Designing a minibinder against SecB

The starting design is a 67-residue minibinder with two helices that lie against SecB, a bacterial protein-export chaperone.

Target: MSDEQEEVQGQFQIQRVYTKDVSFESPNAPEIFRQEWKPEVNLEVNSGATQVEGDTFEVLMKVTVTVKNQDKTAFIAEVQQAGLFTVSGFEPLQMQHLLKGVAPNALFPYAREAITDLVTRGTFPQFLLQPINFEAAFIESLRRQQEEQQNGAAH

Starting binder: SSPTEERYMAKLQEYLDILEELNRAEAAGESGEEAEERRREIRRRLAEASEEMLEEFLKWIQDQANQ

Predicted starting complex, target first:
């Protein structure tokens, strides 16, 4: 067993992925079904991590999709998707990469699928929720920040 | 660059600045309750900055997804 000194690799493991809450409402049904379908989709994403015990964290992602059809709300679908992650042995910036990039990337597809299921149950047409690569976005932001620091000022 | 991106990048810089402060304090290796309290306070500020950075990061991401 190698638990050696300076080459200690952090542990990051997904223990469980689960849905904590789902909600769906269509406040203008049934009248909304008579309108021509010209939807505007709005996405809201919130995420956070809570230490549960030792090196185990619950990462919770709340995804809310609001669809309006001609300025009237067709539906609001919300999923709270969570995962238990073992996270240990990482430096602070590595921790940010895991929490802002890797964990959201693992959770978002499950939330997206759950949103898709809710929309179908409401008998609304499907829409394409753009795939999101949280990890790529975070890494690119670090790269750009480092380039700005070449002059010693972000502004 | 959008307003949400600019706010996020500013929060990222704030986080990185505090992280550098922590690294310097840890490298100094000072012992005693005063030094440990200083390092603890820097870690508290880092945690707060991390939360603010997450908030702005998610706002930036969702703005891009809503385009």
């Amino acid at each position: 067993m190698s638990d050696e000194q300076e080459e200690v690799q952090g542990q990051f493991q997904i223990q469980r992925v689960y849905t904590k809450d789902v909600s769906f409402e269509s406040p203008n049904a049934p009248e909304i079904f008579r309108q021509e379908w010209k939807p505007e989709v709005n996405l809201e994403v919130n995420s956070g991590a809570t230490q549960v015990e030792g090196d185990t964290f619950e990462v919770l992602m709340k995804v809310t999709v609001t669809v309006k059809n001609q300025d009237k709300t067709a539906f609001i679908a919300e999923v709270q998707q969570a995962g238990l992650f073992t996270v240990s042995g990482f430096e602070p910036l590595q921790m940010q990469h895991l929490l802002k990039g890797v964990a959201p990337n693992a959770l978002f597809p499950y939330a997206r699928e759950a949103i898709t299921d809710l929309v179908t149950r409401g008998t609304f047409p499907q829409f394409l929720l753009q795939p999101i690569n949280f990890e790529a976005a975070f890494i690119e932001s670090l790269r750009r920040q480092q380039e700005e620091q070449q002059n010693g000022a972000a502004h | 660059s959008s307003p949400t991106e600019e706010r996020y990048m500013a929060k990222l810089q704030e986080y990185l600045d505090i992280l550098e402060e922590l690294n310097r304090a840890e490298a100094a290796g000072e012992s005693g309750e005063e030094a440990e309290e200083r390092r603890r306070e820097i870690r508290r500020r880092l945690a707060e900055a991390s939360e603010e950075m997450l908030e702005e990061f998610l706002k930036w991401i969702q703005d891009q997804a809503n385009q």

The binder's first helix runs along target residues Ser141 to Gln149 and reaches Pro92 and Gln96. Its second crosses target Lys100, Phe134 and Phe138 and ends beside the strand running from Asn42 to Ser47. Every structure here, and every gain, loss or tie, is computed rather than measured. Each round makes one binder mutation in the running best, initially the starting design.

Round 1. Does tryptophan in place of Leu58 improve predicted binding? Result: No, it worsens it. Leu58, in the second helix, rests against target Asn46, Ser47 and Phe134. Tryptophan keeps these, adds Val45 and Pro104, and hydrogen-bonds to the Ser47 backbone. However, binder Phe57 loses target Phe134, so the bulky ring may gain its contacts at a neighbour's expense.

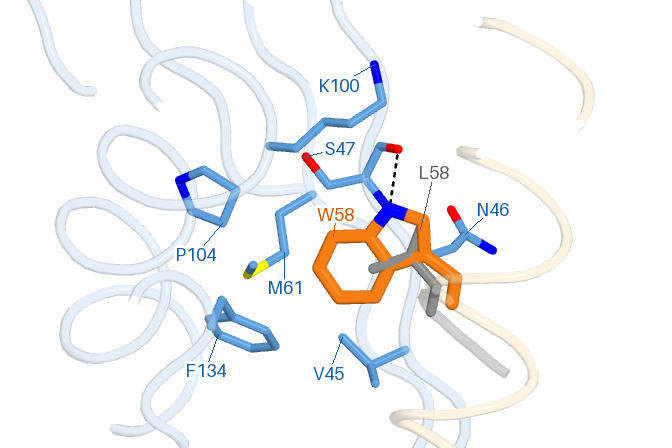
Tryptophan in place of Leu58 near target Asn46, Ser47 and Phe134, with the old side chain gray, the new one orange and target residues blue. Only one of the repeated predictions is pictured each time, with dashes for its possible hydrogen bonds; some don't hold up in repeat predictions, and the text doesn't count them.

Round 2. Is predicted binding worse or better with isoleucine in place of Leu58? Result: Much worse. The variant cannot be placed reliably on the target. Isoleucine is just as large and hydrophobic but branches closer to the backbone, suggesting that shape matters here.

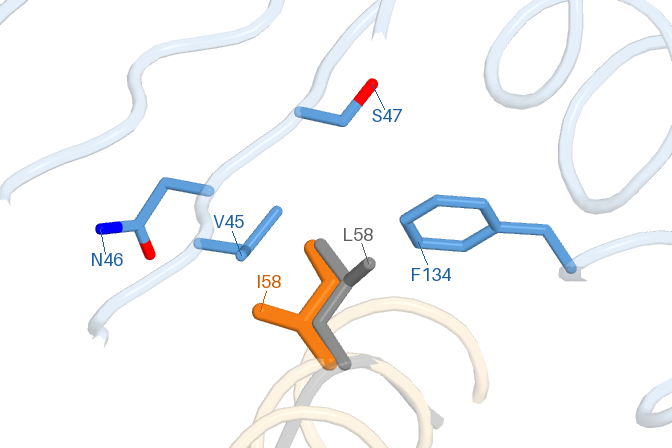
Isoleucine in place of Leu58, laid onto the earlier pose near target Asn46, Ser47 and Phe134.

Round 3. How would you characterise the computed outcome of isoleucine in place of Gln62? Result: Impaired binding. Gln62, late in the second helix, touches target Glu44 and hydrogen-bonds to the Val45 backbone. Isoleucine lies against Leu43 and Val45 but cannot make that bond, and binder Asn66 and Tyr15 also lose their bonds to the target backbone. This strand seems to favor a polar partner.

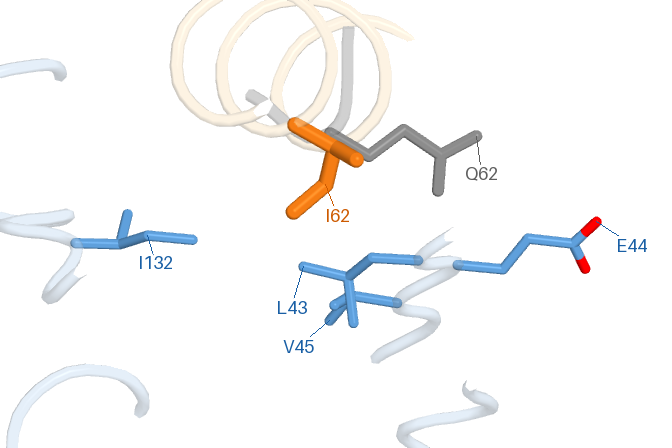
Isoleucine in place of Gln62, with target Leu43, Glu44 and Val45.

Round 4. What does histidine in place of Met9 do to predicted affinity? Result: It lowers it sharply. Met9, in the first helix, lies along target Ser141, Arg144 and Gln145. The variant has no dependable modelled position, perhaps because a rigid, polar ring cannot follow that surface as flexible methionine does.

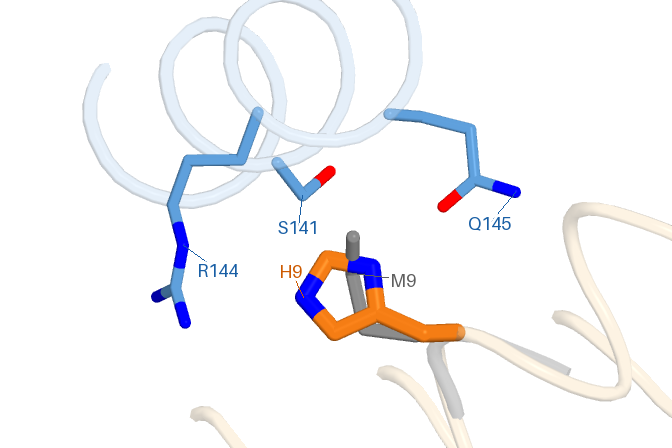
Histidine in place of Met9, laid onto the earlier pose near target Ser141, Arg144 and Gln145.

Round 5. With alanine in place of Leu19, is the binder predicted to be a weaker or stronger partner? Result: Far weaker, it appears. Leu19 rests on target Pro92 at one end of the interface. With alanine the binding arrangement becomes uncertain, plausibly because a methyl group is too short to cover the proline ring.

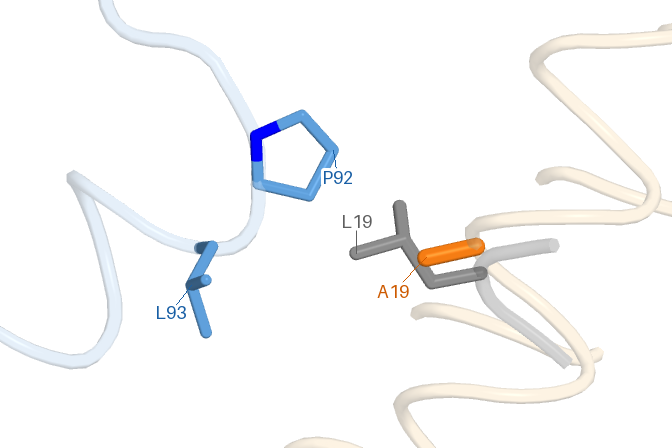
Alanine in place of Leu19, with target Pro92 and Leu93.

Round 6. With phenylalanine in place of Tyr8, is the binder expected to bind more tightly than the running best? Result: No, far less tightly. Tyr8, in the first helix, touches and hydrogen-bonds to target Ser141. Phenylalanine lacks only the hydroxyl, yet the complex cannot be modelled with confidence, which points to that bond as an anchor.

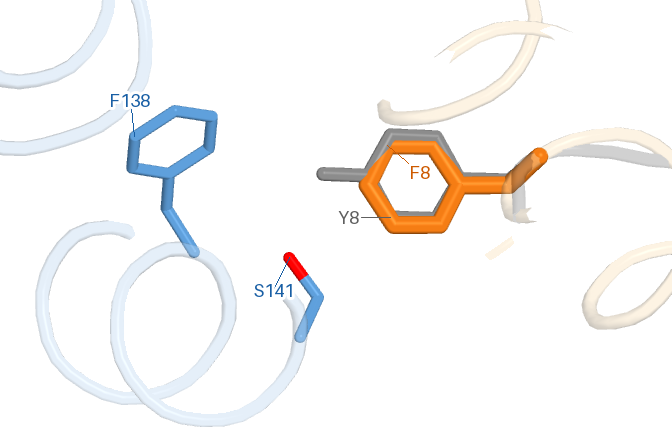
Phenylalanine in place of Tyr8, laid onto the earlier pose near target Phe138 and Ser141.

Round 7. Does glycine in place of Ala65 improve predicted binding? Result: No, it worsens it greatly. Ala65 meets Ile132 in a target loop. Glycine yields no trustworthy placement; it removes the methyl group and may also loosen the end of the second helix.

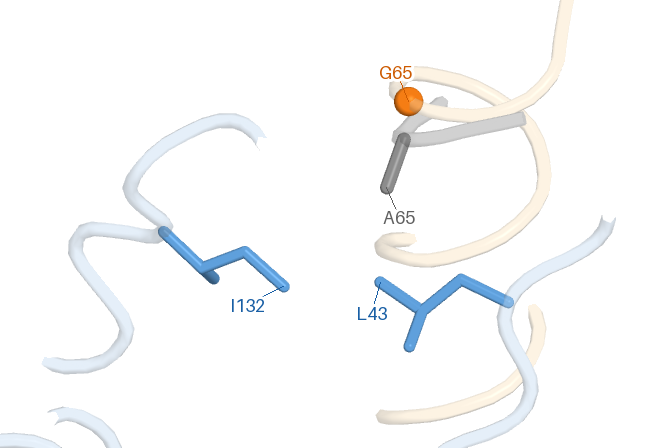
Glycine in place of Ala65, with target Leu43 and Ile132.

Round 8. Is predicted binding worse or better with asparagine in place of Gln62? Result: Better. The shorter amide keeps the contact with target Glu44 and the bond to the Val45 backbone, while adding a hydrogen bond to Glu44 and settling against Val45. Unlike isoleucine, it preserves the polar pairing, apparently with a snugger fit. This variant becomes the running best.

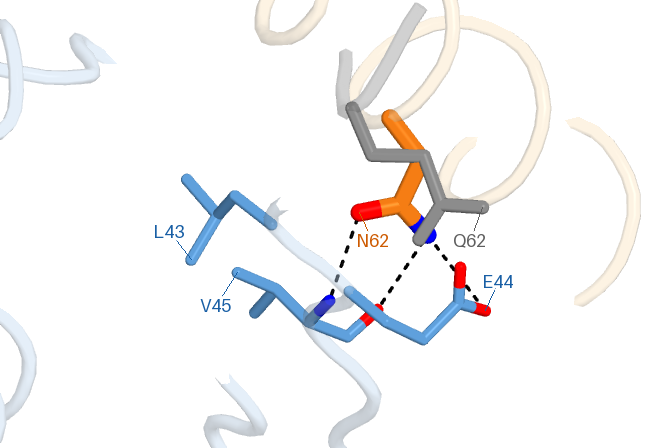
Asparagine in place of Gln62, with target Leu43, Glu44 and Val45.

Round 9. How would you characterise the computed outcome of leucine in place of Met53? Result: Impaired binding. Met53, in the second helix, spans target Gln96 and Lys100. Leucine keeps only Lys100, probably because its shorter, branched chain cannot reach both.

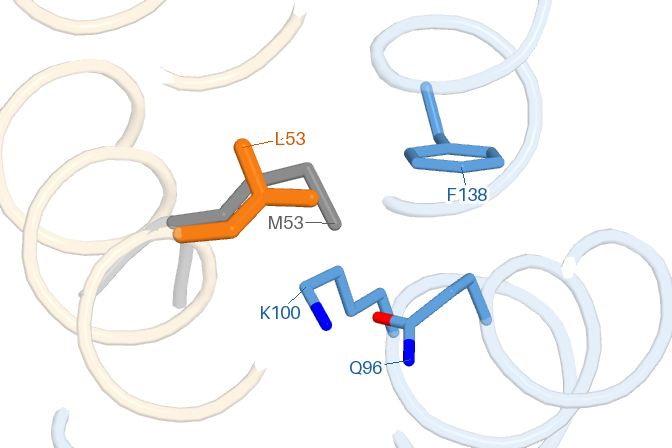
Leucine in place of Met53, with target Gln96, Lys100 and Phe138.

Round 10. What does tyrosine in place of Asp17 do to predicted affinity? Result: Nothing meaningful. Neither side chain at this first-helix position keeps steady contact with the target. Binder Gln13 loses its hydrogen bond to target Gln145 at no evident cost. The running best keeps Asp17.

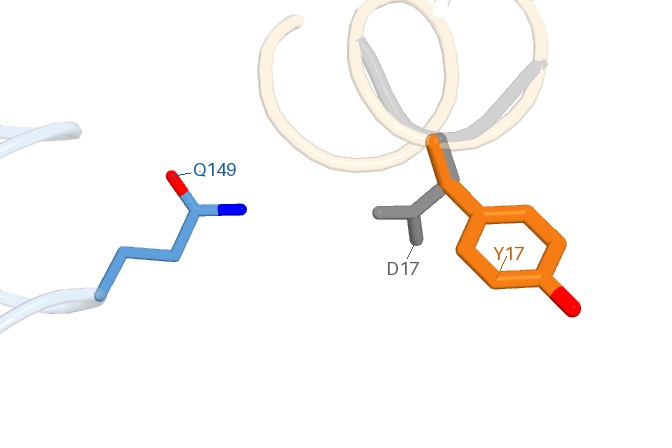
Tyrosine in place of Asp17, with target Gln149.

Round 11. With glycine in place of Leu16, is the binder predicted to be a weaker or stronger partner? Result: Much weaker, it appears. In the running best, Leu16 makes a hydrophobic contact with target Leu93. The variant finds no reliable position, possibly because glycine both removes that contact and destabilises the first helix.

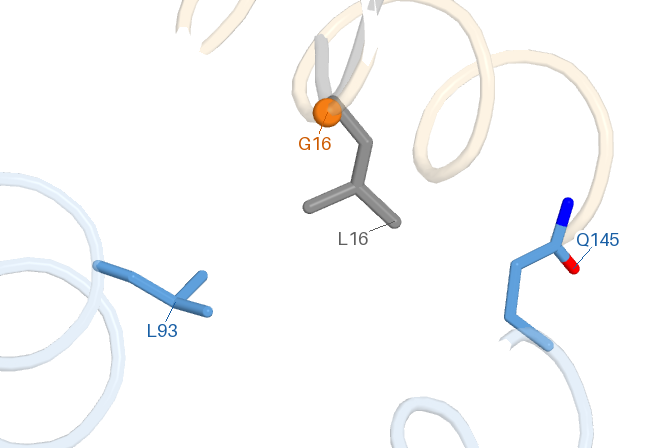
Glycine in place of Leu16, laid onto the earlier pose near target Leu93 and Gln145.

Round 12. With glycine in place of Leu54, is the binder expected to bind more tightly than the running best? Result: Yes, more tightly. Leu54, in the second helix, presses against target Lys100, which glycine only grazes. Binder Asn66 also loses touch with target Asn42. These losses do not explain the gain, though leucine may have crowded the lysine. The running best now carries Gly54 and Asn62.

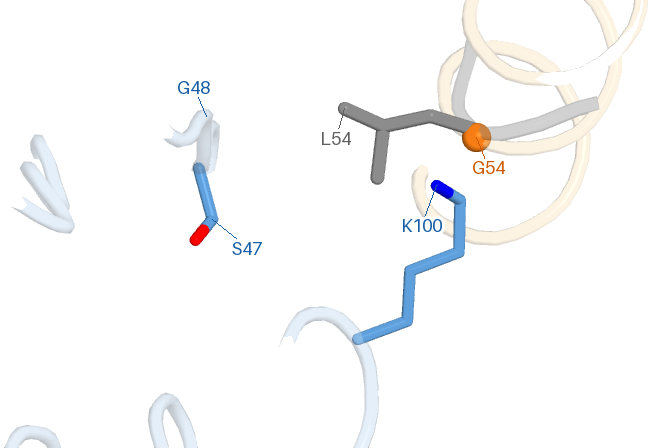
Glycine in place of Leu54, with target Ser47, Gly48 and Lys100.

Round 13. Does leucine in place of Tyr8 improve predicted binding? Result: No, it worsens it. Leucine scarcely reaches target Ser141 and cannot hydrogen-bond to it. Other first-helix contacts shift: Met9 gains target Glu148, Tyr15 trades Gln96 for Leu93, and Leu12 loses Ser141. As with phenylalanine, the missing hydroxyl is a likely cause, though the contacts do not explain why leucine costs less.

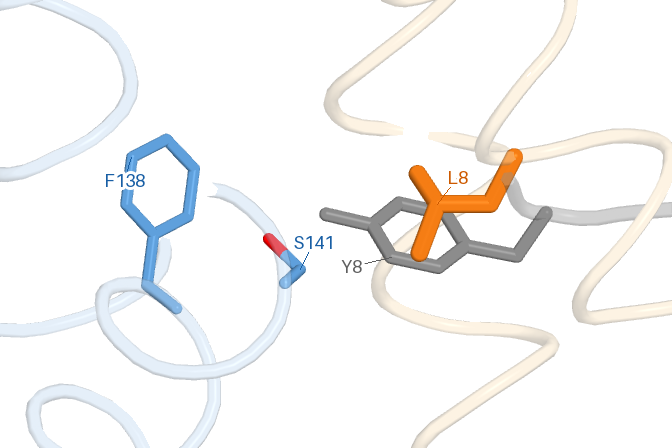
Leucine in place of Tyr8, with target Phe138 and Ser141.

Round 14. Is predicted binding worse or better with glutamine in place of Phe57? Result: Far worse. Phe57 sits centrally among target Lys100, Phe134, Ala137 and Phe138. Glutamine leaves the placement unresolved, presumably because a polar amide poorly replaces an aromatic ring in this largely hydrophobic patch.

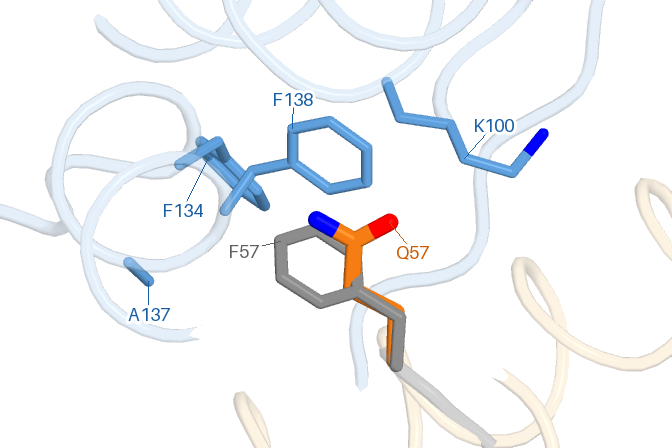
Glutamine in place of Phe57, laid onto the earlier pose near target Lys100, Phe134, Ala137 and Phe138.

Round 15. How would you characterise the computed outcome of glutamate in place of Ser50? Result: Essentially unchanged binding. In the running best, Ser50 hydrogen-bonds to target Gln96 and Lys100. Glutamate instead leans on Gln96 and forms a salt bridge with Lys100, while binder Met53 loses Gln96. Gains and losses seem to cancel, and Ser50 stays.

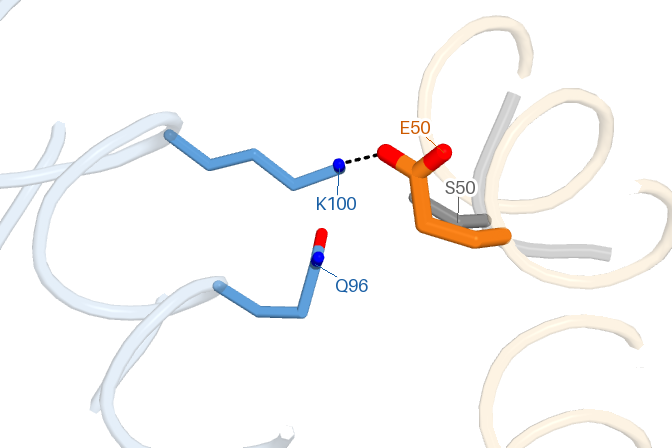
Glutamate in place of Ser50, with target Gln96 and Lys100.

Round 16. What does arginine in place of Gln13 do to predicted affinity? Result: Affinity holds about steady. Both residues touch and hydrogen-bond to target Gln145. Arginine also bonds to its backbone, and binder Leu16 gains target Leu142, without clear benefit. Either long polar chain seems to serve, and Gln13 stays.

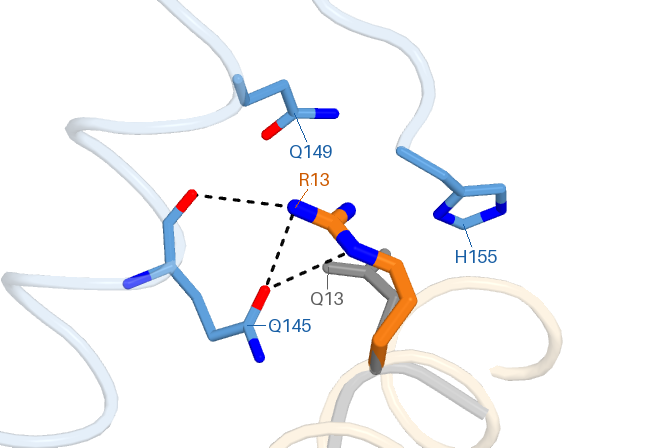
Arginine in place of Gln13, with target Gln145, Gln149 and His155.

Round 17. With tyrosine in place of Met53, is the binder predicted to be a weaker or stronger partner? Result: Far weaker, it appears. Tyrosine keeps target Lys100, reaches Phe138 and hydrogen-bonds to Ser141, but like leucine it gives up Gln96. Binder Phe57 also loses target Lys100 and Phe134, and Met9 loses Ser141, suggesting that the ring disrupts the centre of the interface.

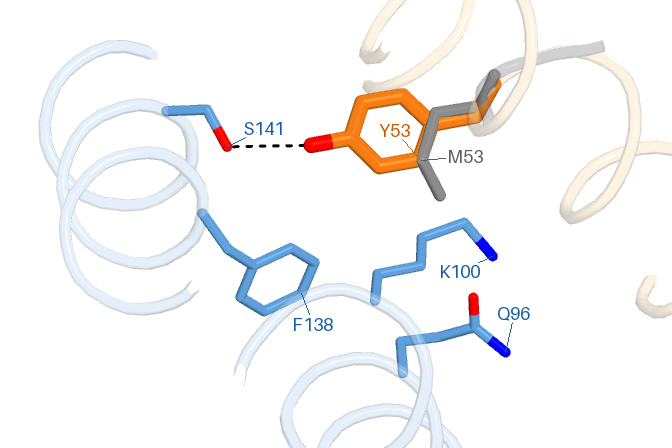
Tyrosine in place of Met53, with target Gln96, Lys100, Phe138 and Ser141.

Round 18. With glutamine in place of Leu58, is the binder expected to bind more tightly than the running best? Result: No, much less tightly. Leu58 here rests against target Asn46 and Ser47. Despite these polar neighbours, glutamine gives no convincing placement. Together with tryptophan and isoleucine, this suggests that the site favors leucine's particular nonpolar shape.

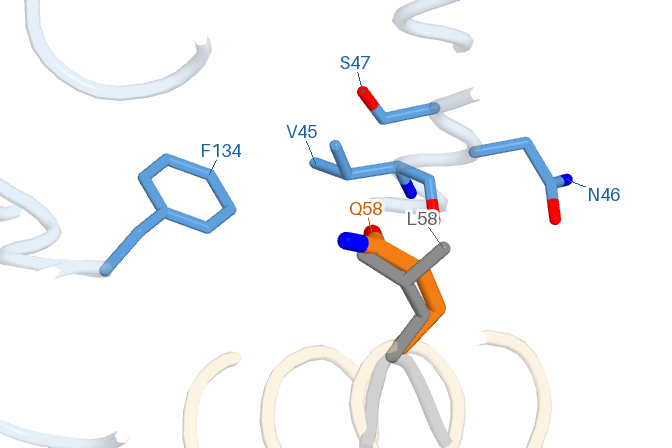
Glutamine in place of Leu58, laid onto the earlier pose near target Asn46, Ser47 and Phe134.

The best design overall comes from round 12 and combines Gly54 with Asn62. It is predicted to bind far better than the start, with a confidently modelled interface. In that model Asn62 still touches target Glu44 and bonds to the Val45 backbone, although the hydrogen bond to Glu44 is absent.

Final binder: SSPTEERYMAKLQEYLDILEELNRAEAAGESGEEAEERRREIRRRLAEASEEMGEEFLKWINDQANQ

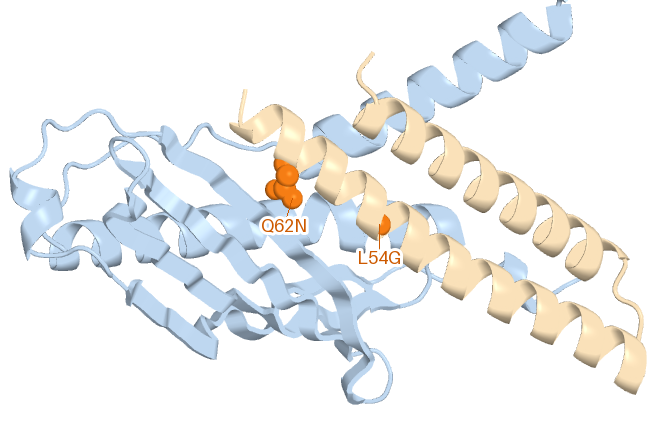
The whole final complex, with the target pale blue, the binder pale orange and the changed positions as orange spheres.

What does SecB want from a binder? Along the first helix, the predictions favor Tyr8 with its hydroxyl on target Ser141, flexible Met9 alongside, and Leu16 and Leu19 covering target Leu93 and Pro92. Along the second, they favor aromatic Phe57 against target Phe134 and Phe138, slender Met53 spanning target Gln96 and Lys100, Leu58 beside the target strand, and Ala65 against target Ile132. A short amide at binder position 62 suits the strand's backbone, and glycine is preferred to leucine at 54. Binder positions 13, 17 and 50 tolerate the substitutions tried.

The predictions argue against trimming side chains at 16, 19 or 65, putting polar residues at 9, 57 or 58, and removing hydrogen-bonding groups at 8 or 62. They also disfavor reshaping 53 or 58, especially with large rings whose new contacts come as Phe57 loses its own.